The target is a carrier domain-containing protein from Bacteria, and the binder is a small three-helix protein.

Target sequence: MRYAAMPPDFLKEETAMNDATIELESALEDKLRAFLVRLLKLDEDQPLPADADLIQQIGLDSIEAFDAIATLHELLDAVIPENFNPKVVNSIRTLARYVLDAFGDEAARRFVALDLETVTAFDAEEDL

Starting binder sequence: PLNYFLRLLYYFRPTAEEAKREGESISFRSLLLLTIQVVLEQKEGEEKEELQRELDRYLERLQ

In silico complex, binder last:
């Protein structure tokens, strides 16, 4: 009892940014959608819900998944983990979760703020 | 298969200092394509043919 001074702001420390975190996660999902549309040249009119299975929704294949994951980490300026979980590519929601869990809010905010039209790593035209 | 692509990509990436001293690093897109080609060379039969079709579609879309 005396050893358990209540965790004083346990809820605040881990979930204190519930509204801000929800807003960031939603913005990240929107940005990841735009990222995939541009990377894979998807139809902008095609619906792509955040929880939709990408294999079913857009026919994501293994090369496209590789390109998406590799390019995402390039834009994040981040190292791909050695034990990367391939289920991360199941949906936009799992991608957003991964970015937040693996790299944190600051990296996610930086990614959300990117202007995808100016990213040269994205354009094959300059290299090929 | 995704994790194998990712491990090979990481393996082929030169250090930043070596790339700078050579005056030109391999482009990111060229590194992705190199990685895919290496994996394709390791496949045989129907698995290779399917991966080749995926690669052909991918390259056509990149134009």
């Amino acid at each position: 009892m005396r050893y358990a001074a209540m965790p004083p702001d346990f809820l605040k420390e881990e979930t204190a940014m519930n509204d801000a975190t929800i807003e960031l996660e939603s913005a990240l999902e929107d940005k990841l959608r735009a990222f995939l549309v541009r990377l894979l040249k998807l139809d902008e009119d095609q619906p792509l819900p955040a929880d939709a299975d990408l294999i079913q929704q857009i026919g994501l294949d293994s090369i496209e998944a590789f390109d998406a994951i590799a390019t995402l980490h390039e834009l994040l300026d981040a190292v791909i983990p050695e034990n990367f979980n391939p289920k991360v590519v199941n949906s936009i929601r799992t991608l957003a979760r991964y970015v937040l869990d693996a790299f944190g809010d600051e990296a996610a905010r930086r990614f959300v703020a990117l202007d995808l039209e100016t990213v040269t790593a994205f354009d094959a035209e300059e290299d090929l | 298969p995704l994790n194998y692509f990712l491990r090979l990509l990481y393996y082929f990436r030169p250090t930043a200092e070596e790339a700078k001293r050579e005056g030109e690093s391999i482009s990111f897109r060229s590194l992705l394509l190199l990685t895919i080609q290496v994996v394709l060379e390791q496949k045989e039969g129907e698995e290779k043919e399917e991966l080749q079709r995926e690669l052909d579609r991918y390259l056509e879309r990149l134009q």

The structures below, and the effect of every sequence change, are inferred from a structure prediction model's view of the interface; nothing here is measured.

### Variant 1: F5V + Y58F

F5V + Y58F is predicted to render the binder much less potent at binding the target. In the starting design, F5 (helix 1) packs on the target's F66, while Y58 (helix 3) packs on the target's I63 and D67 and hydrogen-bonds to D67. The model no longer places the variant with confidence, so there are no new contacts to read. One likely factor is that phenylalanine lacks the hydroxyl that tyrosine can offer D67. The starting design remains the best so far.

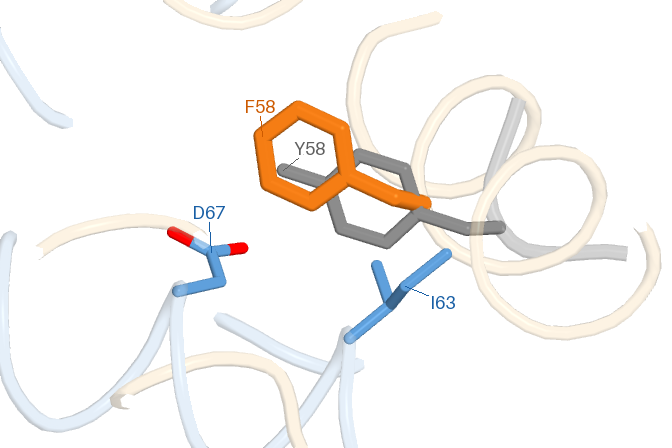
Y58F, with the old side chain in gray, the new one in orange and the target's I63 and D67 in blue, the variant laid onto the earlier design's pose. Dashes in these pictures mark polar contacts in a single prediction; only those that persist from model to model count as bonds in the text.

### Variant 2: R29E + L32M

Modeling suggests that, upon R29E + L32M, the binder loses a great deal of affinity for the target. Both positions are on helix 2. R29 forms a salt bridge with the target's D67, hydrogen-bonds to T71 and packs on A121 and A124; L32 packs on F66 and D67. Neither replacement is given a trustworthy position. Glutamate reverses the charge facing D67, which probably hurts, though the pair cannot be separated. The starting design stays in place.

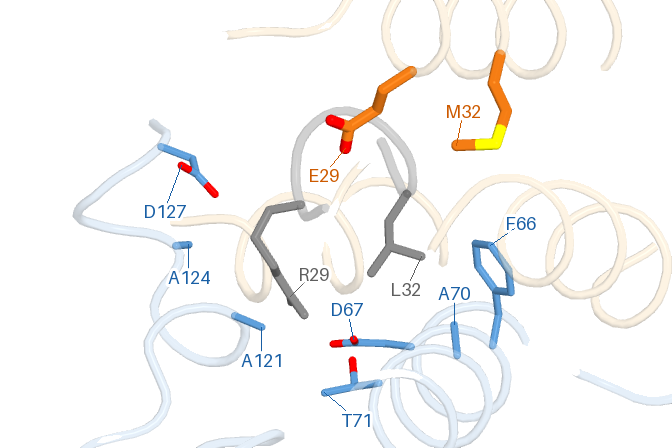
R29E + L32M beside target residues including F66, D67, T71 and A121, the variant laid onto the earlier design's pose.

### Variant 3: L33T + L51Q

The predicted outcome of L33T + L51Q for engagement of the target is a large loss. L33 (helix 2) only grazes the target's L128, whereas L51 (helix 3) packs squarely on I63. The prediction offers no reliable arrangement for the variant. Glutamine is more polar than leucine and so probably a poorer partner for I63; the slight contact at L33 says little about the threonine. The best design so far is unchanged.

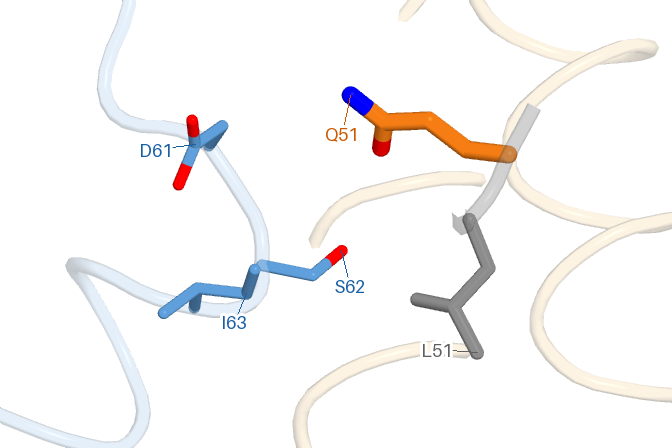
L51Q and the target's D61, S62 and I63.

### Variant 4: N3F + Y58W

With N3F + Y58W, the hold of the binder on the target is predicted to loosen greatly. N3, in the loop before helix 1, hydrogen-bonds through its side chain to the backbone of the target's F84. Y58 has the contacts with I63 and D67 described above. The model cannot settle on a position for the variant. A phenylalanine side chain cannot form N3's hydrogen bond, which may contribute, but tryptophan's share of the loss is unclear. The starting design is kept.

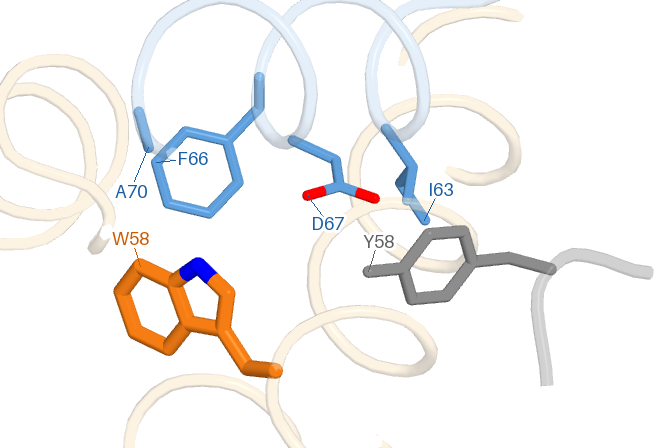
Y58W near the target's I63, F66, D67 and A70, the variant laid onto the earlier design's pose.

### Variant 5: L51E + E54R

For L51E + E54R, binding to the target is predicted to be lower, a plain drop. Both residues are on helix 3, and this time the new contacts can be read, in a different pose. L51 gives up its packing on the target's I63; E51 instead packs on D61, despite their like charges, and hydrogen-bonds to S62. E54, itself a like charge close to D61, becomes R54, which forms a salt bridge with D61. The gain in charge pairing at 54 evidently does not make up for the rest, perhaps because E51 puts a new negative charge beside D61. The starting design still leads.

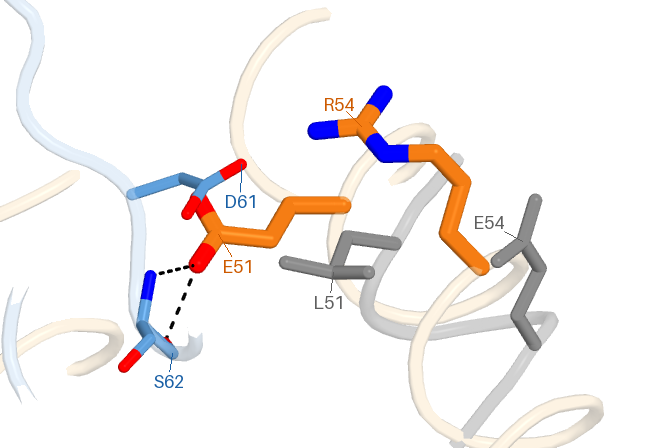
L51E + E54R around the target's D61 and S62, the old binder laid onto the new pose.

### Variant 6: Y10R + R29E

Y10R + R29E is probably a much worse binder, according to the model. Y10 (helix 1) makes only slight contact with the target's V79, while R29 carries the salt bridge with D67 and the hydrogen bond to T71. The new side chains have no dependable placement. As before, a negative charge at 29 would face the acidic D67, a plausible cause; the contacts say little about Y10R. The best design so far does not change.

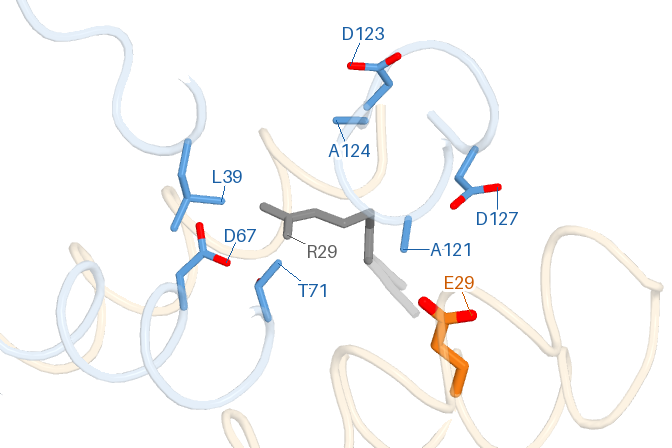
R29E with target residues including D67, T71, A121 and D123, the variant laid onto the earlier design's pose.

### Variant 7: F5W + L32A

F5W + L32A is predicted to render the binder far less potent at binding the target. F5 and L32 approach the target's F66 from helices 1 and 2, and L32 also packs on D67. No confident interface survives to compare. Alanine is much smaller than leucine and probably covers less of F66, but the effect of the bulkier tryptophan cannot be told apart from it. The starting design carries on.

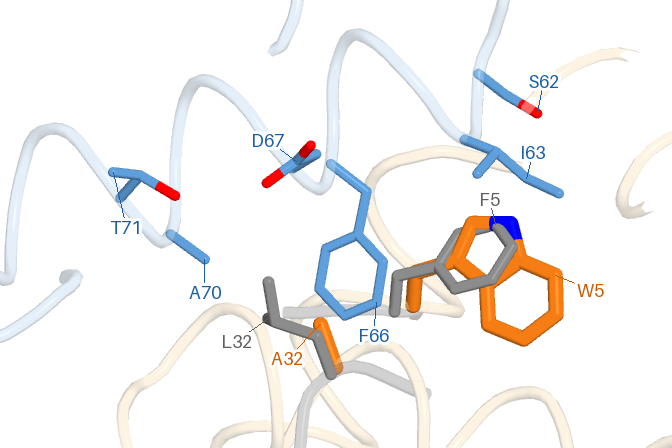
F5W + L32A and target residues including I63, F66 and D67.

### Variant 8: L32A + E54R

Modeling suggests that, upon L32A + E54R, the binder loses much of its affinity for the target. L32 packs on the target's F66 and D67; E54 packs on D61 and I63 and hydrogen-bonds to S62, with its negative charge close to D61. The variant's own contacts cannot be trusted. Arginine suits D61 by charge, so the smaller alanine against F66 is the likelier weakness, though nothing here isolates it. The starting design is retained.

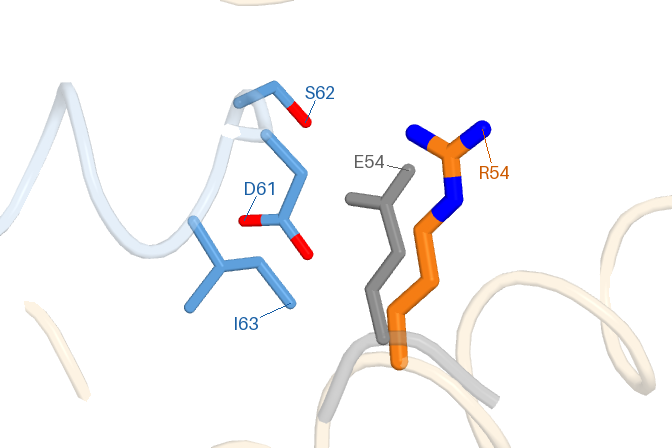
E54R alongside the target's D61, S62 and I63.

### Variant 9: N3F + R61M

The predicted outcome of N3F + R61M for engagement of the target is a large loss. N3 bonds to the backbone of the target's F84. At the far end of the binder, R61 (helix 3) forms a salt bridge with E64, hydrogen-bonds to the backbone of L40 and packs on K41. The replacements are not placed reliably. Methionine has no charge to pair with E64, a probable part of the loss. The best design so far stays as it is.

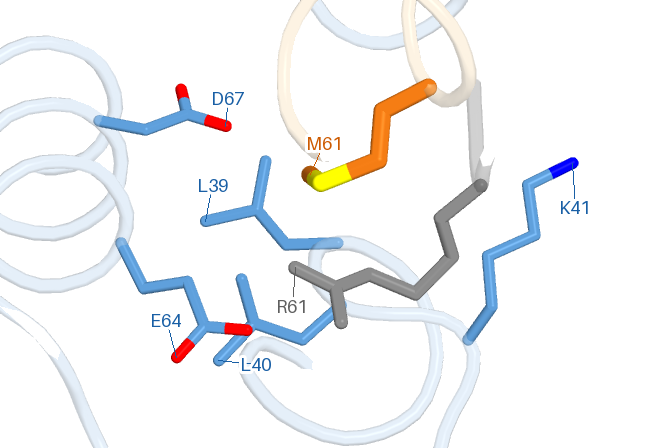
R61M near target residues including L40, K41 and E64, the variant laid onto the earlier design's pose.

### Variant 10: L2F + L6I

With L2F + L6I, the hold of the binder on the target is predicted to be about the same. F2, in the leading loop, keeps L2's packing on the target's A65, F66, F84 and P86 and adds I69. I6, on helix 1, keeps F66, I80 and F84 but gives up I69. Nonpolar side chains replace nonpolar ones on a nonpolar surface, which may be why little changes. The variant is not carried forward.

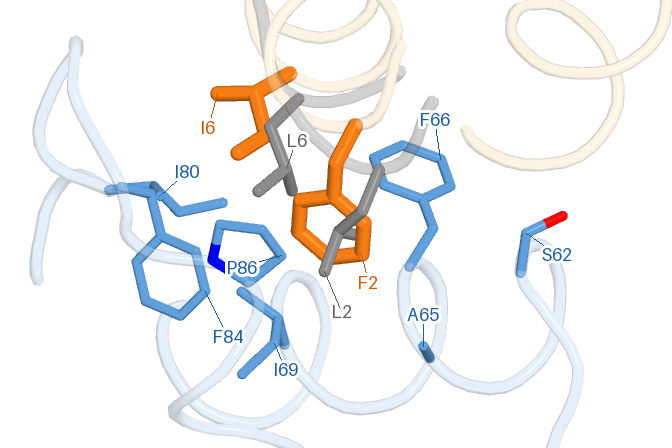
L2F + L6I against target residues including F66, I69, F84 and P86.

### Variant 11: F5N + F28L

For F5N + F28L, binding to the target is predicted to be lower, a plain loss. N5 trades F5's packing on the target's F66 for packing on S62 and a hydrogen bond to it. On helix 2, L28 keeps F28's contacts with A70 and T71 but not E74. The pose shifts too: L2 leaves F66, F84 and P86 for I55, D61 and S62. Small, polar asparagine cannot cover F66 as an aromatic ring does, a likely factor. The starting design remains the reference.

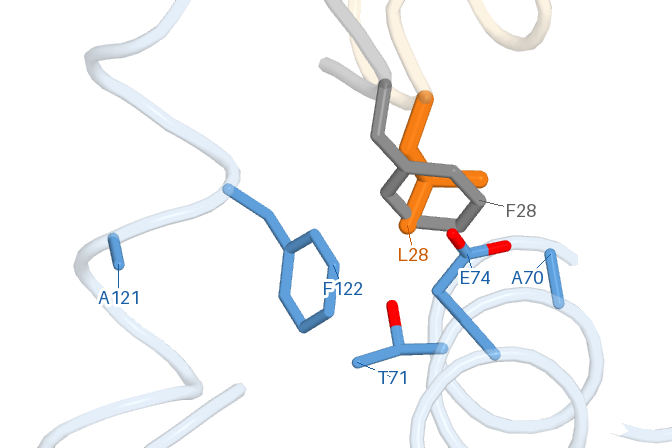
F28L with target residues including A70, T71 and E74.

### Variant 12: L32M + R61F

L32M + R61F is probably a much worse binder, by the model's estimate. L32 packs on the target's F66 and D67, and R61 holds E64, K41 and the backbone of L40. The variant has no interface that can be read with confidence. Phenylalanine, being uncharged, cannot replace the salt bridge with E64, which probably matters; methionine is still nonpolar, so its part is harder to judge. The starting design is kept.

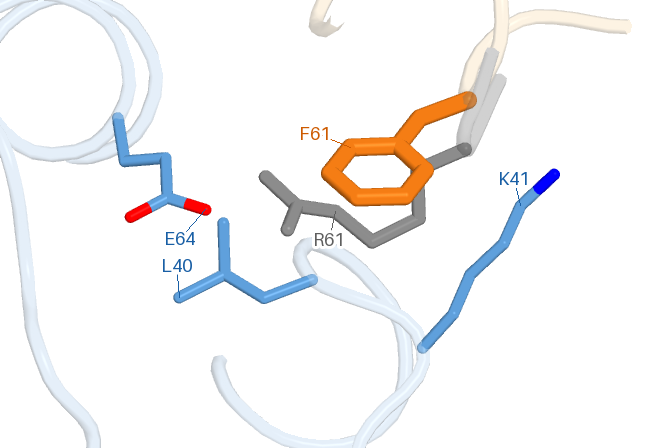
R61F and the target's L40, K41 and E64.

### Variant 13: L6F + E54Q

L6F + E54Q is predicted to render the binder more potent at binding the target, a plain gain. F6 packs on the same four target residues as L6: F66, I69, I80 and F84. Q54 still packs on D61 and I63, and now hydrogen-bonds to the backbone of S62. Nearby, N3 gains packing on N83 and F84, while L2 loses F84. Glutamine removes a negative charge close to D61, which may help, though the two replacements were not tested apart. This variant becomes the best design so far.

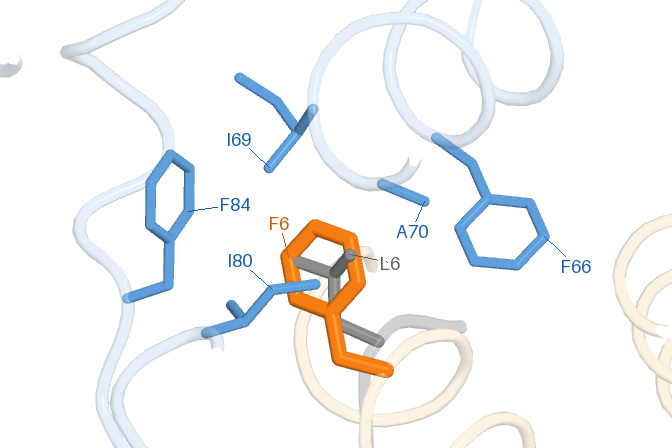
L6F among target residues including F66, I69, I80 and F84.

### Variant 14: F6K + S25K

Modeling suggests that, upon F6K + S25K, the binder gains affinity for the target, again plainly. K6 gives up F6's four contacts and packs on the target's P86 alone. K25, in the loop before helix 2, replaces a serine with no steady contact and just reaches D127. The pose shifts: L2 moves from A65, F66 and P86 to I55 and D61, and N3's backbone hydrogen-bonds to S62. A positive charge near D127 is favorable, but so slight a contact does not fully explain the gain. This variant is now the best design so far.

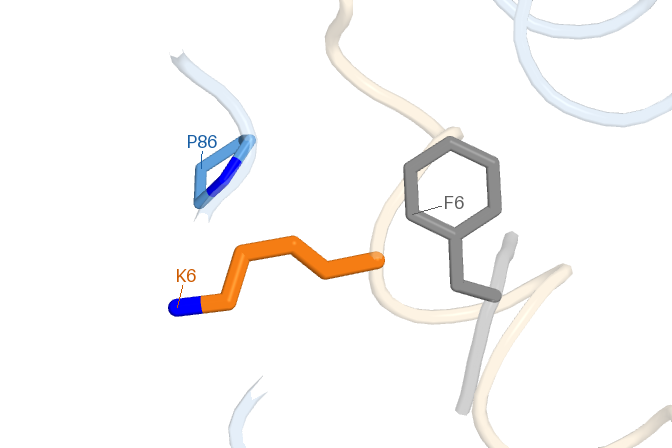
F6K and the target's P86, the old binder laid onto the new pose.

### Variant 15: I26V + L32K

The predicted outcome of I26V + L32K for engagement of the target is essentially no change. Position 26, in the loop before helix 2, has no steady target contact before or after. K32 keeps L32's packing on the target's F66 and D67, adds salt bridges with D67 and D123, and hydrogen-bonds to T71. Meanwhile R29 loses its salt bridge with D67 and its hydrogen bond to T71, and L9 loses F66. The new lysine seems largely to take over R29's partners, which could explain the even result. The previous best is kept.

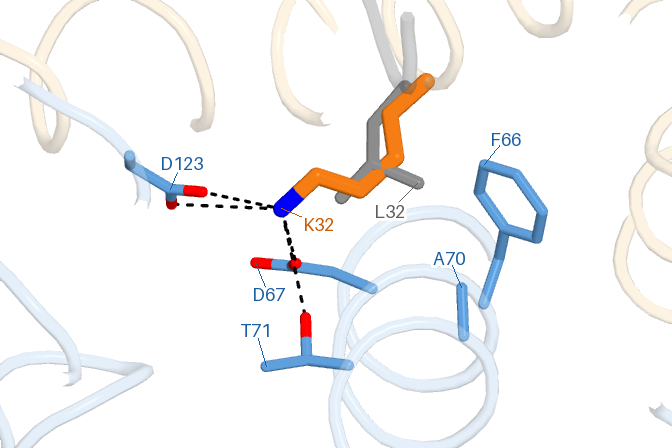
L32K with target residues including F66, D67, T71 and D123.

### Variant 16: T35E + R61F

With T35E + R61F, the hold of the binder on the target is predicted to loosen greatly. T35 (helix 2) packs on the target's F66. R61 forms its salt bridge with E64, hydrogen-bonds to the backbone of L40 and packs on L40. The model finds no dependable position for either replacement. A charged glutamate is a poor match for F66, and phenylalanine cannot pair with E64; either or both may be responsible. The best design so far stands.

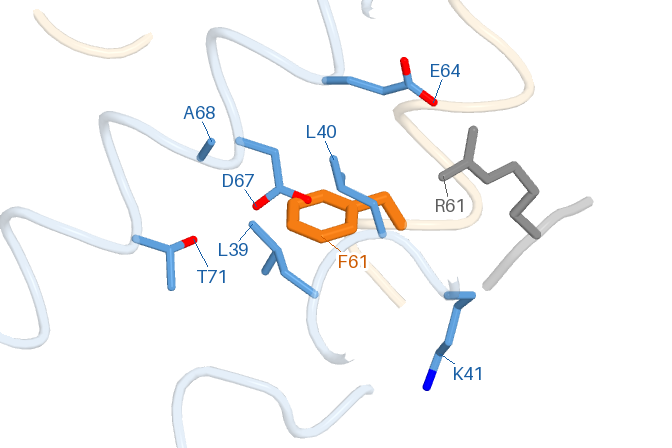
R61F near target residues including L40, K41 and E64, the variant laid onto the earlier design's pose.

### What this target wants from a binder

The overall best is the F6K + S25K variant, which differs from the starting design by L6K + S25K + E54Q and is predicted to bind far better.

Final binder sequence: PLNYFKRLLYYFRPTAEEAKREGEKISFRSLLLLTIQVVLEQKEGEEKEELQRQLDRYLERLQ

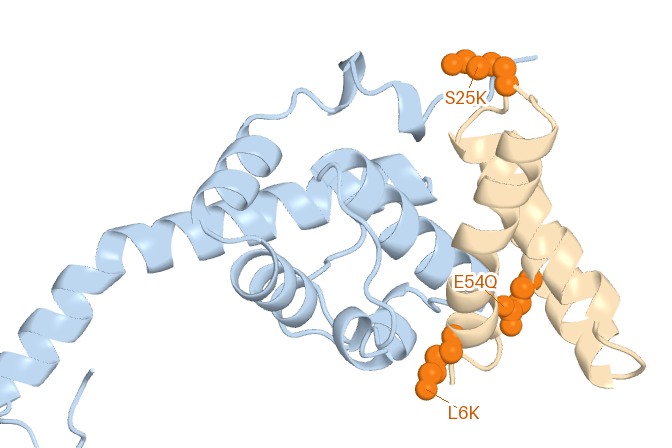
The whole final complex, target in pale blue and binder in pale orange, with the side chains changed from the start as orange spheres.

The predictions favor a nonpolar core around the target's F66, with charged and polar contacts around it. In the final design, F5, L8, L9, F12, L32, T35 and I36 all pack on F66. Keep an aromatic phenylalanine at 5: valine, tryptophan and asparagine all appear in losing variants, though never alone. L51 and L55 offer nonpolar side chains to I63, and polar replacements at 51 appear only in losses.

The target's acidic residues favor positive partners: R29 for D67, R57 for D61 and E64, and R61 for E64. Avoid glutamate at 29 and uncharged side chains at 61; every variant with these changes loses heavily, always alongside a second replacement. Keep Y58, which both packs and hydrogen-bonds to D67.

Some positions are more forgiving. Position 6 accepts isoleucine, phenylalanine or lysine in variants that hold or improve, and in the final pose F5 and L9 cover the residues that K6 gives up. Position 32 tolerates lysine beside D67 and D123, while alanine and methionine appear only in losses. At 54, neutral glutamine accompanies a gain, whereas arginine appears only in losing pairs, so its own effect remains open.